Student: The target is a putative restriction endonuclease domain-containing protein from Pseudomonadota.

Target sequence: MPILLEIRERAAVPYHRWSVEEFHRMAQSGLLDESDRVELIDGELVDMAPIGSRHAFLVDRFAECLGSGPSASYMVRVQNPIVLDERSEPQPDIALVKRANYADRHPTPADVLLIVEVSDTTLDYDRDVKLALYARHDIPEVWLCDVKAGELAVFREPIEGQYRRMHQPTNCETVAPLWVPEVWVALTDVLA

Starting minibinder: MSKEELLRALEQLLKAMRRSSKPSMAPFARRLEEMIESPDDWSLDKMEEDFDEFFYEVIEAISQ

In silico complex, binder last:
């Protein structure tokens, strides 16, 4: 029976499925604190990698460039959570979100215009796990920066859990987010 | 919740308890250490049945 076989194959993967509510209770109680640096991905608590200087530098440069546009319609969030569903609360390096009051709630997929992930030691995880997660939730655009290669990949058109378009601009190009075309990133200013 | 999922959840709770360093966590941590080191079906079945209550007790204890 293919259905039964699929269930068995999924059961071989680590399967604790923490909820966002349980995750928040752990944080609010102090069982997890900010020094623990975990994110919740498909019900699993995942340790975030330490932040190296090159990673931090690139995040700062992307945030500066993306924050230079007219801010009436969007906000730049740096290393702050988004809540994708009951089982996933990632903490992307950068998110551009619709301008709103997020004092009492984290942004949800409908709020998100762009995610930027800057990957040093986590490229395979970010490409293979987080990118698919974002596509399943219809995040319209993801930029994945490979710190070691010094390269950027731009993903668009999330359809059936996959991005249907991928573009890898050269380092002399400029790129703008699809839904925030008034802001530009000259890659020579960030990746050089 | 399968037994593998339960053991993984217990391991993640134990890690958090050890990092918190709060004395109120010591009896919970000892219980989890024993269960993880020498798992038997009966104790795991009982914990699986009672997981939500156990989790609530941990949250209550650390808040004191």
């Amino acid at each position: 029976m293919p259905i039964l076989l699929e269930i068995r194959e999924r059961a071989a993967v680590p399967y604790h499925r923490w909820s966002v509510e349980e995750f928040h209770r752990m944080a609010q109680s102090g069982l997890l604190d900010e020094s623990d640096r975990v994110e919740l991905i498909d019900g699993e608590l995942v340790d975030m990698a330490p932040i190296g200087s090159r990673h931090a530098f690139l995040v700062d440069r992307f945030a500066e460039c993306l924050g230079s546009g007219p801010s009436a319609s969007y906000m730049v969030r740096v290393q702050n959570p988004i809540v994708l569903d009951e089982r996933s609360e990632p903490q992307p390096d950068i998110a551009l979100v619709k301008r709103a009051n997020y004092a009492d709630r984290h942004p949800t997929p409908a709020d998100v215009l762009l995610i930027v992930e800057v990957s040093d030691t986590t490229l395979d995880y970010d490409r293979d796990v987080k990118l698919a997660l974002y596509a399943r939730h219809d995040i319209p655009e993801v930029w994945l920066c490979d710190v070691k290669a010094g390269e950027l990949a731009v993903f668009r058109e999330p359809i059936e859990g996959q991005y249907r378009r991928m573009h890898q601009p050269t380092n002399c190009e400029t790129v703008a987010p699809l839904w925030v075309p008034e802001v530009w990133v000259a890659l020579t200013d960030v990746l050089a | 919740m399968s037994k593998e999922e339960l053991l993984r959840a217990l391991e993640q709770l134990l890690k958090a308890m050890r990092r918190s360093s709060k004395p109120s966590m010591a009896p919970f941590a000892r219980r989890l250490e024993e269960m993880i080191e020498s798992p038997d079906d009966w104790s795991l079945d009982k914990m699986e049945e009672d997981f939500d209550e156990f989790f609530y007790e941990v949250i209550e204890a650390i808040s004191q």

Tutor: Every structure and outcome here is predicted; none comes from measurement.

Student: Is the starting design a worse binder after F55M?

Tutor: Yes, it is predicted to bind worse, so the start stays. Neither version of this helix 3 position yields a reliable placement on the target, so contacts cannot say why.

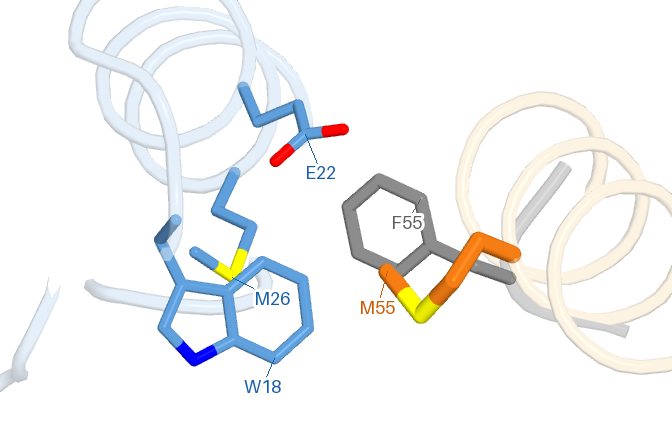
F55M near target W18, E22 and M26, with the old side chain gray, the new one orange and target residues blue. The close-ups each come from a single predicted structure, whose polar contacts are dashed; some don't hold up in repeat predictions, and the text doesn't count them.

Student: Tell me plainly whether A16I+Y56E+I62A helps or harms binding.

Tutor: It helps greatly in the prediction and becomes the best design so far. The binder now has a credible placement. In helix 1, I16 rests against target L31 and L32; in helix 3, E56 forms a salt bridge with target R25, and A62 meets L31. Covering leucines and pairing charges both make chemical sense, but no single mutation can take the credit.

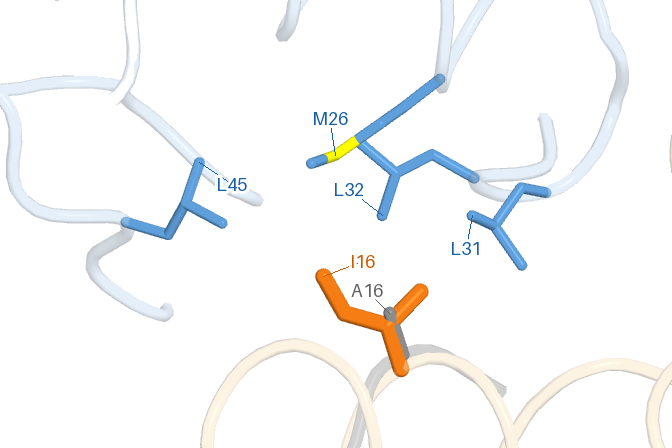
A16I near target L31 and L32, with the old binder laid onto the new pose.

Student: If E37V+V58F+A62Q were built, would it beat that design?

Tutor: Probably not; it is expected to fall far short. Binder E37 has no lasting target contact, but V58 and A62 both lie by target L31. The variant loses its reliable placement, perhaps because larger side chains crowd that leucine.

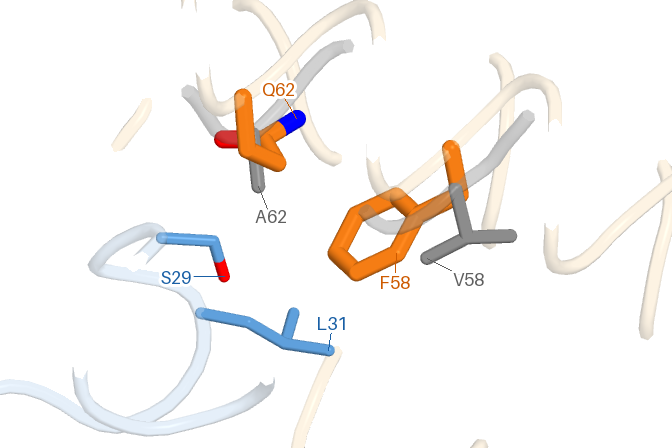
A62Q and V58F near target S29 and L31, with the variant laid onto the earlier pose.

Student: Is the S63A variant worse at binding than the best design so far?

Tutor: No, it is predicted to be equivalent, and is not kept. Near the end of helix 3, alanine sits against target S29, which serine only grazes, but the closer contact brings no clear benefit.

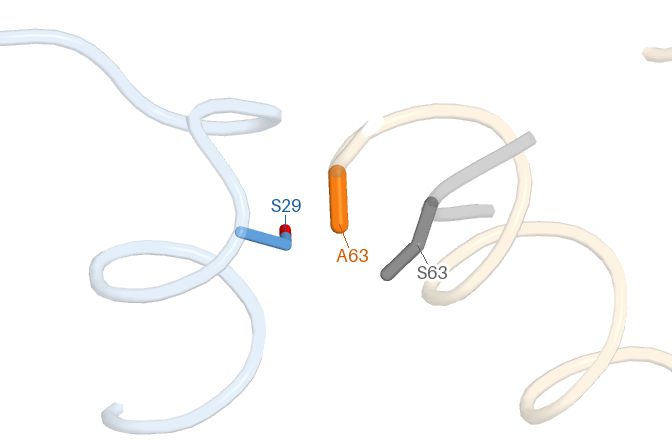
S63A beside target S29.

Student: Does the design bind worse after V58E?

Tutor: Yes, far worse by prediction, with no dependable placement. Valine only brushes target L31, so the cost may come from putting a charge beside a hydrophobic patch, or from disturbing the binder's own helix packing.

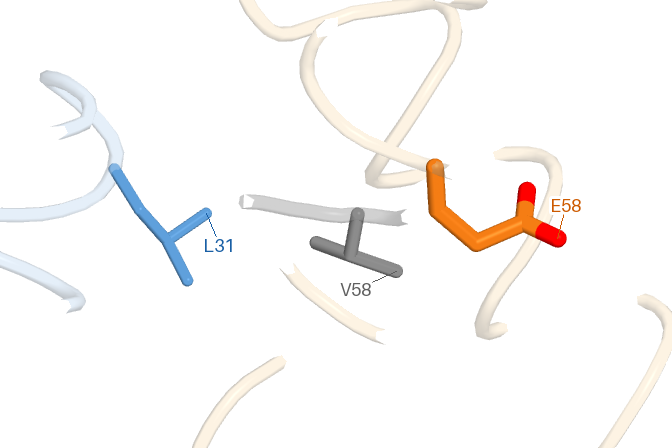
V58E beside target L31.

Student: Does M1S+E37I+S63L help or harm?

Tutor: It helps predicted binding, and all three carry forward. Binder L63 leans on target S29, the binder shifts, and its I59 leaves target M26. Positions 1 and 37 make no stable target contact before or after, so the source of the gain is unclear.

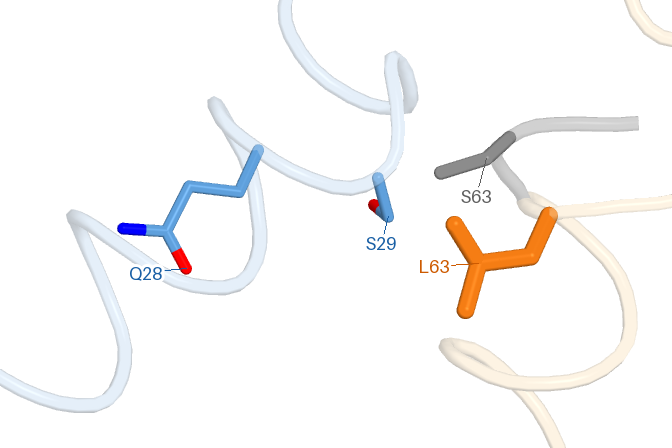
S63L near target Q28 and S29.

Student: Would L6N+R8L+I16Y, if built, beat the best design so far?

Tutor: Probably not; it is predicted to fall short. Binder Y16 adds target M26 to its leucine contacts, but the binder moves: its R19 loses a salt bridge to target D47, and its K22 and M25 leave target G30 and L31. Tyrosine may be too bulky, though R8L also removes a slight contact with target E44, and L6N could affect the fold.

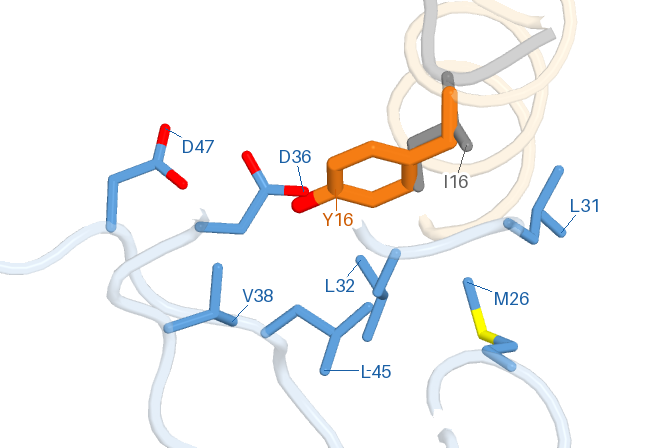
I16Y near target M26, L31 and L32, with the old binder laid onto the new pose.

Student: Is the K22N variant a worse binder?

Tutor: No, its computed binding is equivalent, and K22 stays. This binder loop position loses contact with target G30, while a shift brings binder E5 against target R17. The lysine's contact seems dispensable.

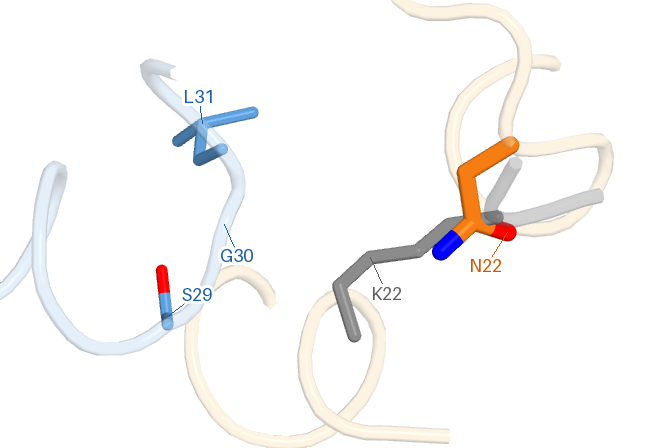
K22N near target S29, G30 and L31.

Student: Is binding worse after E11D+R19T+A62V?

Tutor: Yes, it is predicted to be far worse. Binder R19 forms salt bridges with target D36 and D47, which short, neutral threonine cannot replace. The binder shifts, and its K15 also loses D47. Position 62 keeps its contacts and position 11 has none, so lost charge pairing is the likeliest cause, though it is not isolated.

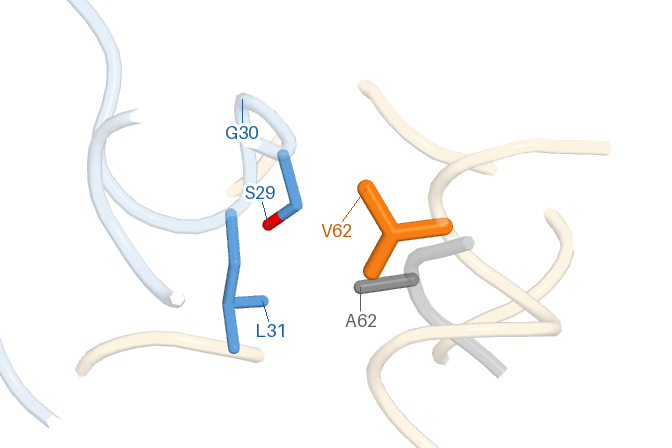
A62V near target S29, G30 and L31.

Student: Plainly, does I16N+R19K+K22N help or harm?

Tutor: It harms modelled binding severely, leaving no trustworthy placement. Since K22N alone is tolerated, suspicion falls on the others. Polar asparagine at 16 is a poor partner for target L31 and L32, and lysine may not span target D36 and D47 as arginine does.

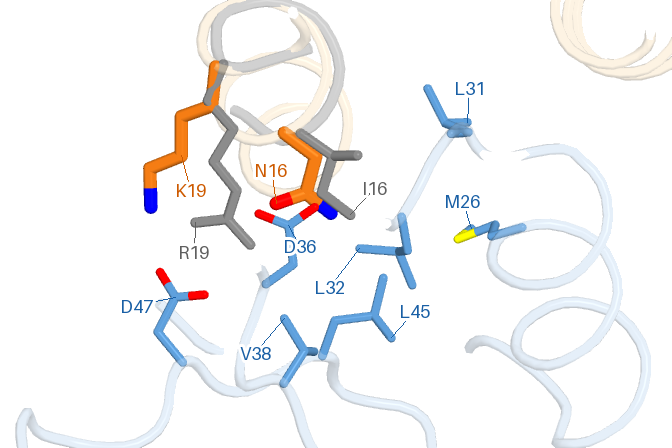
I16N and R19K near target L31, L32, D36 and D47, with the variant laid onto the earlier pose.

Student: Assuming I59M were built, would it beat the best design so far?

Tutor: Probably not; they are predicted to be even, so I59 stays. Isoleucine contacts target R25 and S29, whereas methionine contacts R25, M26 and L31. Either hydrophobic side chain appears to suit this spot.

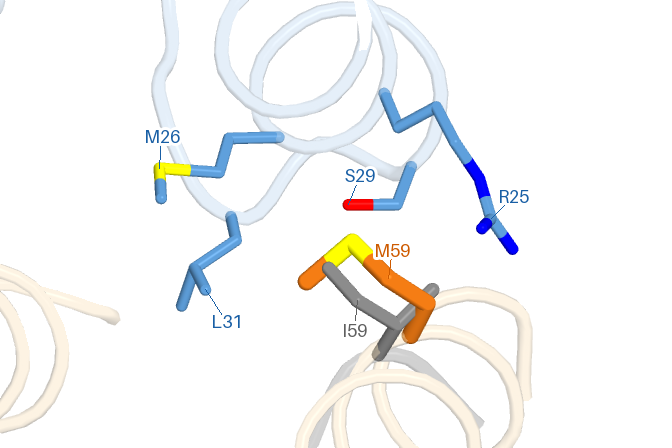
I59M near target R25, M26, S29 and L31.

Student: Is the E4D+E48R+E49L variant worse at binding?

Tutor: No, it comes out equivalent in the prediction and is set aside. None of these binder positions holds a target contact before or after, which may explain why even a charge reversal is tolerated. Binder A9 gains contact with target H16, to no evident advantage.

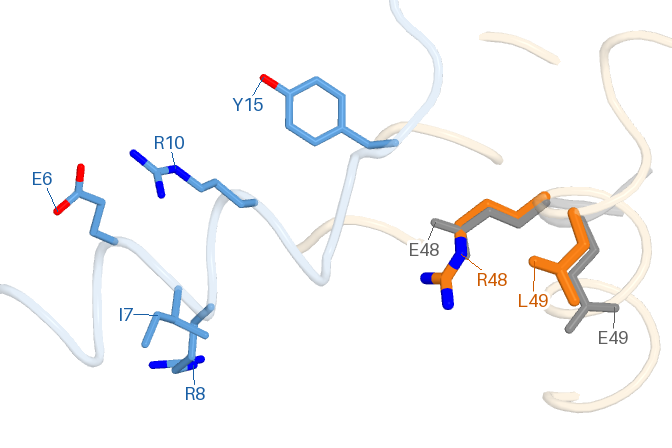
E48R and E49L with target R8, R10 and Y15.

Student: Does the design bind worse after E5A+F55T+L63N?

Tutor: Yes, it is expected to bind worse. Binder F55 lies against target W18, E22 and M26, while threonine only skims W18. Position 5 stays marginal and 63 still meets target S29, though binder I59 loses S29 as the pose shifts. Losing the aromatic ring plausibly matters most, consistent with F55M.

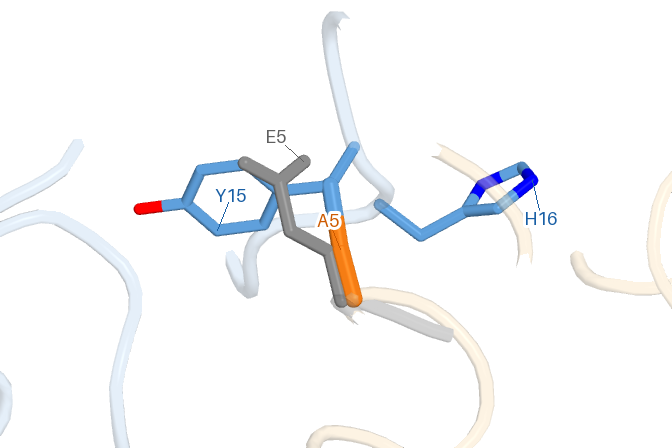
E5A near target Y15 and H16, with the old binder laid onto the new pose.

Student: Tell me whether I16F+E49Y+F55Y helps or harms.

Tutor: It harms predicted binding, despite added contacts. Binder F16 reaches beyond its leucine partners to target V38 and L45, Y55 adds a hydrogen bond to the backbone of target E22, and position 49 stays uninvolved. The binder shifts, perhaps to accommodate the bulk, but the contacts do not explain the loss.

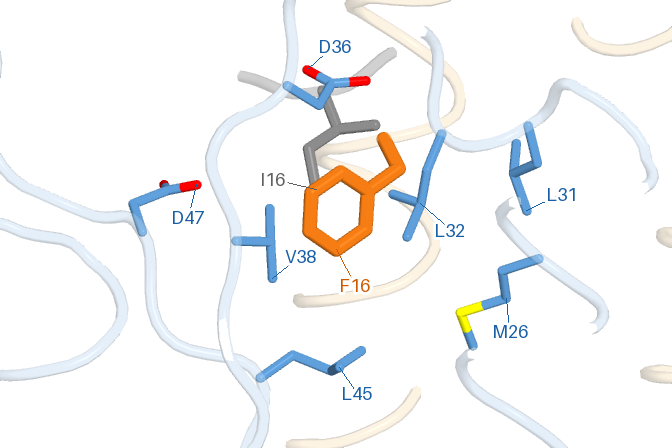
I16F near target L31, L32, V38 and L45.

Student: Would an L63S variant beat the best design so far?

Tutor: Most likely, yes; it is predicted to bind better and carries forward. Serine only grazes target S29, but binder I59 regains target M26, which may help. This also suggests that the gain in the earlier M1S+E37I+S63L step comes from one or both of the first two mutations.

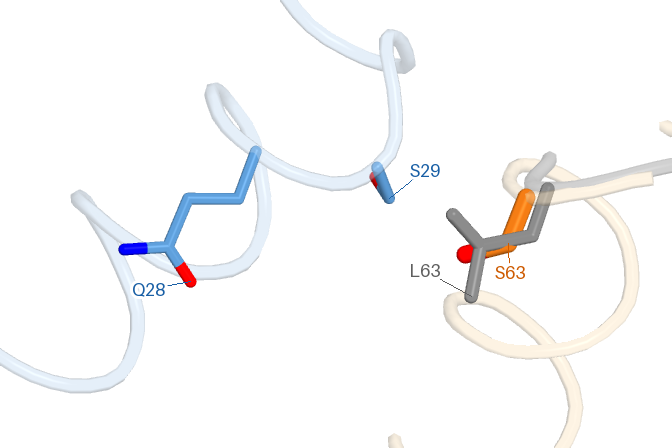
L63S near target Q28 and S29.

Student: Is Q12G+R19M+D45E worse at binding than that design?

Tutor: Yes, the prediction is worse. In helix 1, Q12 hydrogen-bonds to target W18 and the backbone of L45; glycine keeps only a faint touch on L45. Binder M19 reaches target D36 but cannot form arginine's salt bridges. Binder position 45 makes no lasting contact, so the lost polar interactions probably account for the drop.

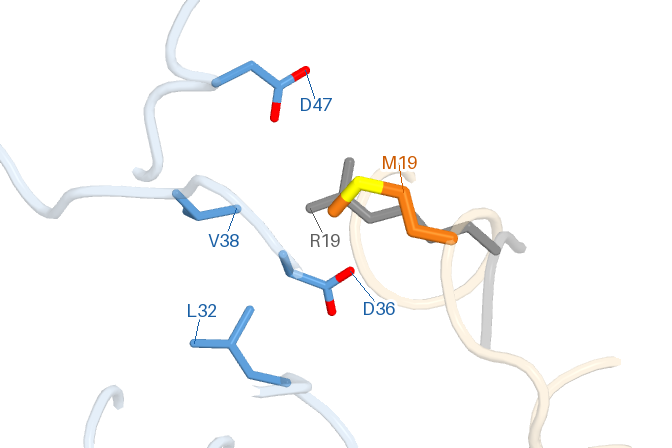
R19M near target D36 and D47.

Student: Does Q12S+S20F+E48L help or harm?

Tutor: It harms computed binding. Binder S12 keeps the hydrogen bond to target W18 but loses the one to the L45 backbone. In the loop, F20 settles against target G30 and L31, while binder K22 and M25 lose those contacts. Binder L48 gains target P14 and Y15, apparently without making up the difference.

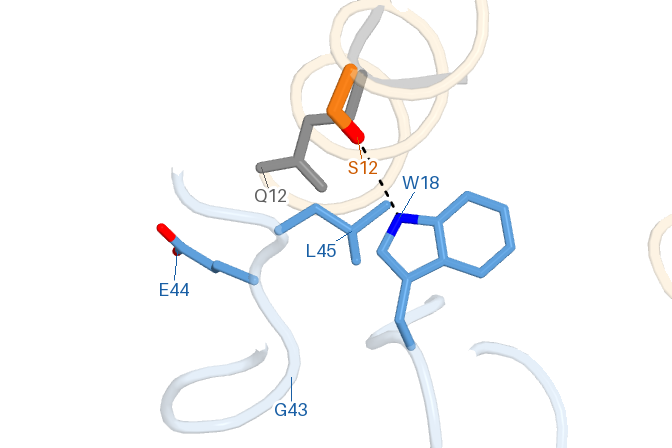
Q12S near target W18 and L45.

Student: Which design is best overall?

Tutor: The one from the L63S step, which differs from the start by M1S+A16I+E37I+Y56E+I62A and is predicted to bind far better, with a confidently modelled interface.

Its sequence: SSKEELLRALEQLLKIMRRSSKPSMAPFARRLEEMIISPDDWSLDKMEEDFDEFFEEVIEAASQ

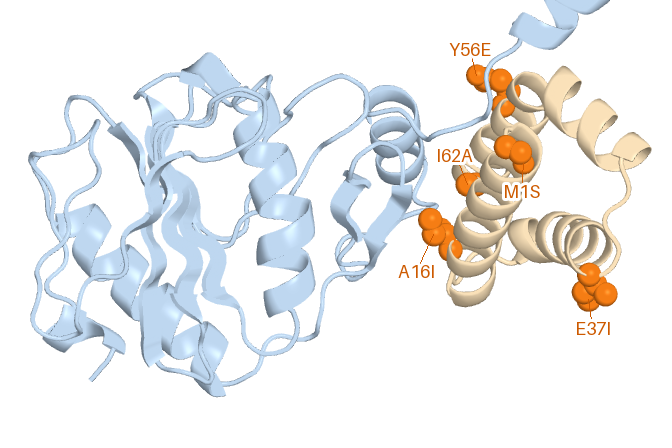
The final complex, with the target pale blue, the binder pale orange and side chains that differ from the start as orange spheres.

Student: What does this target want from a binder?

Tutor: The predictions favor hydrophobic contacts from helices 1 and 3, bordered by polar pairings. On the hydrophobic side, that means isoleucine at binder position 16 against target L31 and L32, phenylalanine at 55 against W18 and M26, isoleucine or methionine at 59, and a small alanine at 62 beside L31.

Around these, they favor glutamine at binder position 12 for target W18 and the L45 backbone, arginine at 19 for D36 and D47, lysine at 15 for D47, and glutamate at 56 for R25. Serine suffices at 63.

They disfavor glutamate at 58 and methionine at 55. Less certainly, because the mutations come in groups, they also disfavor aromatic or polar residues at 16, extra bulk at 58 and 62, and replacing Q12 or R19. Extra contact alone does not reliably improve predicted binding.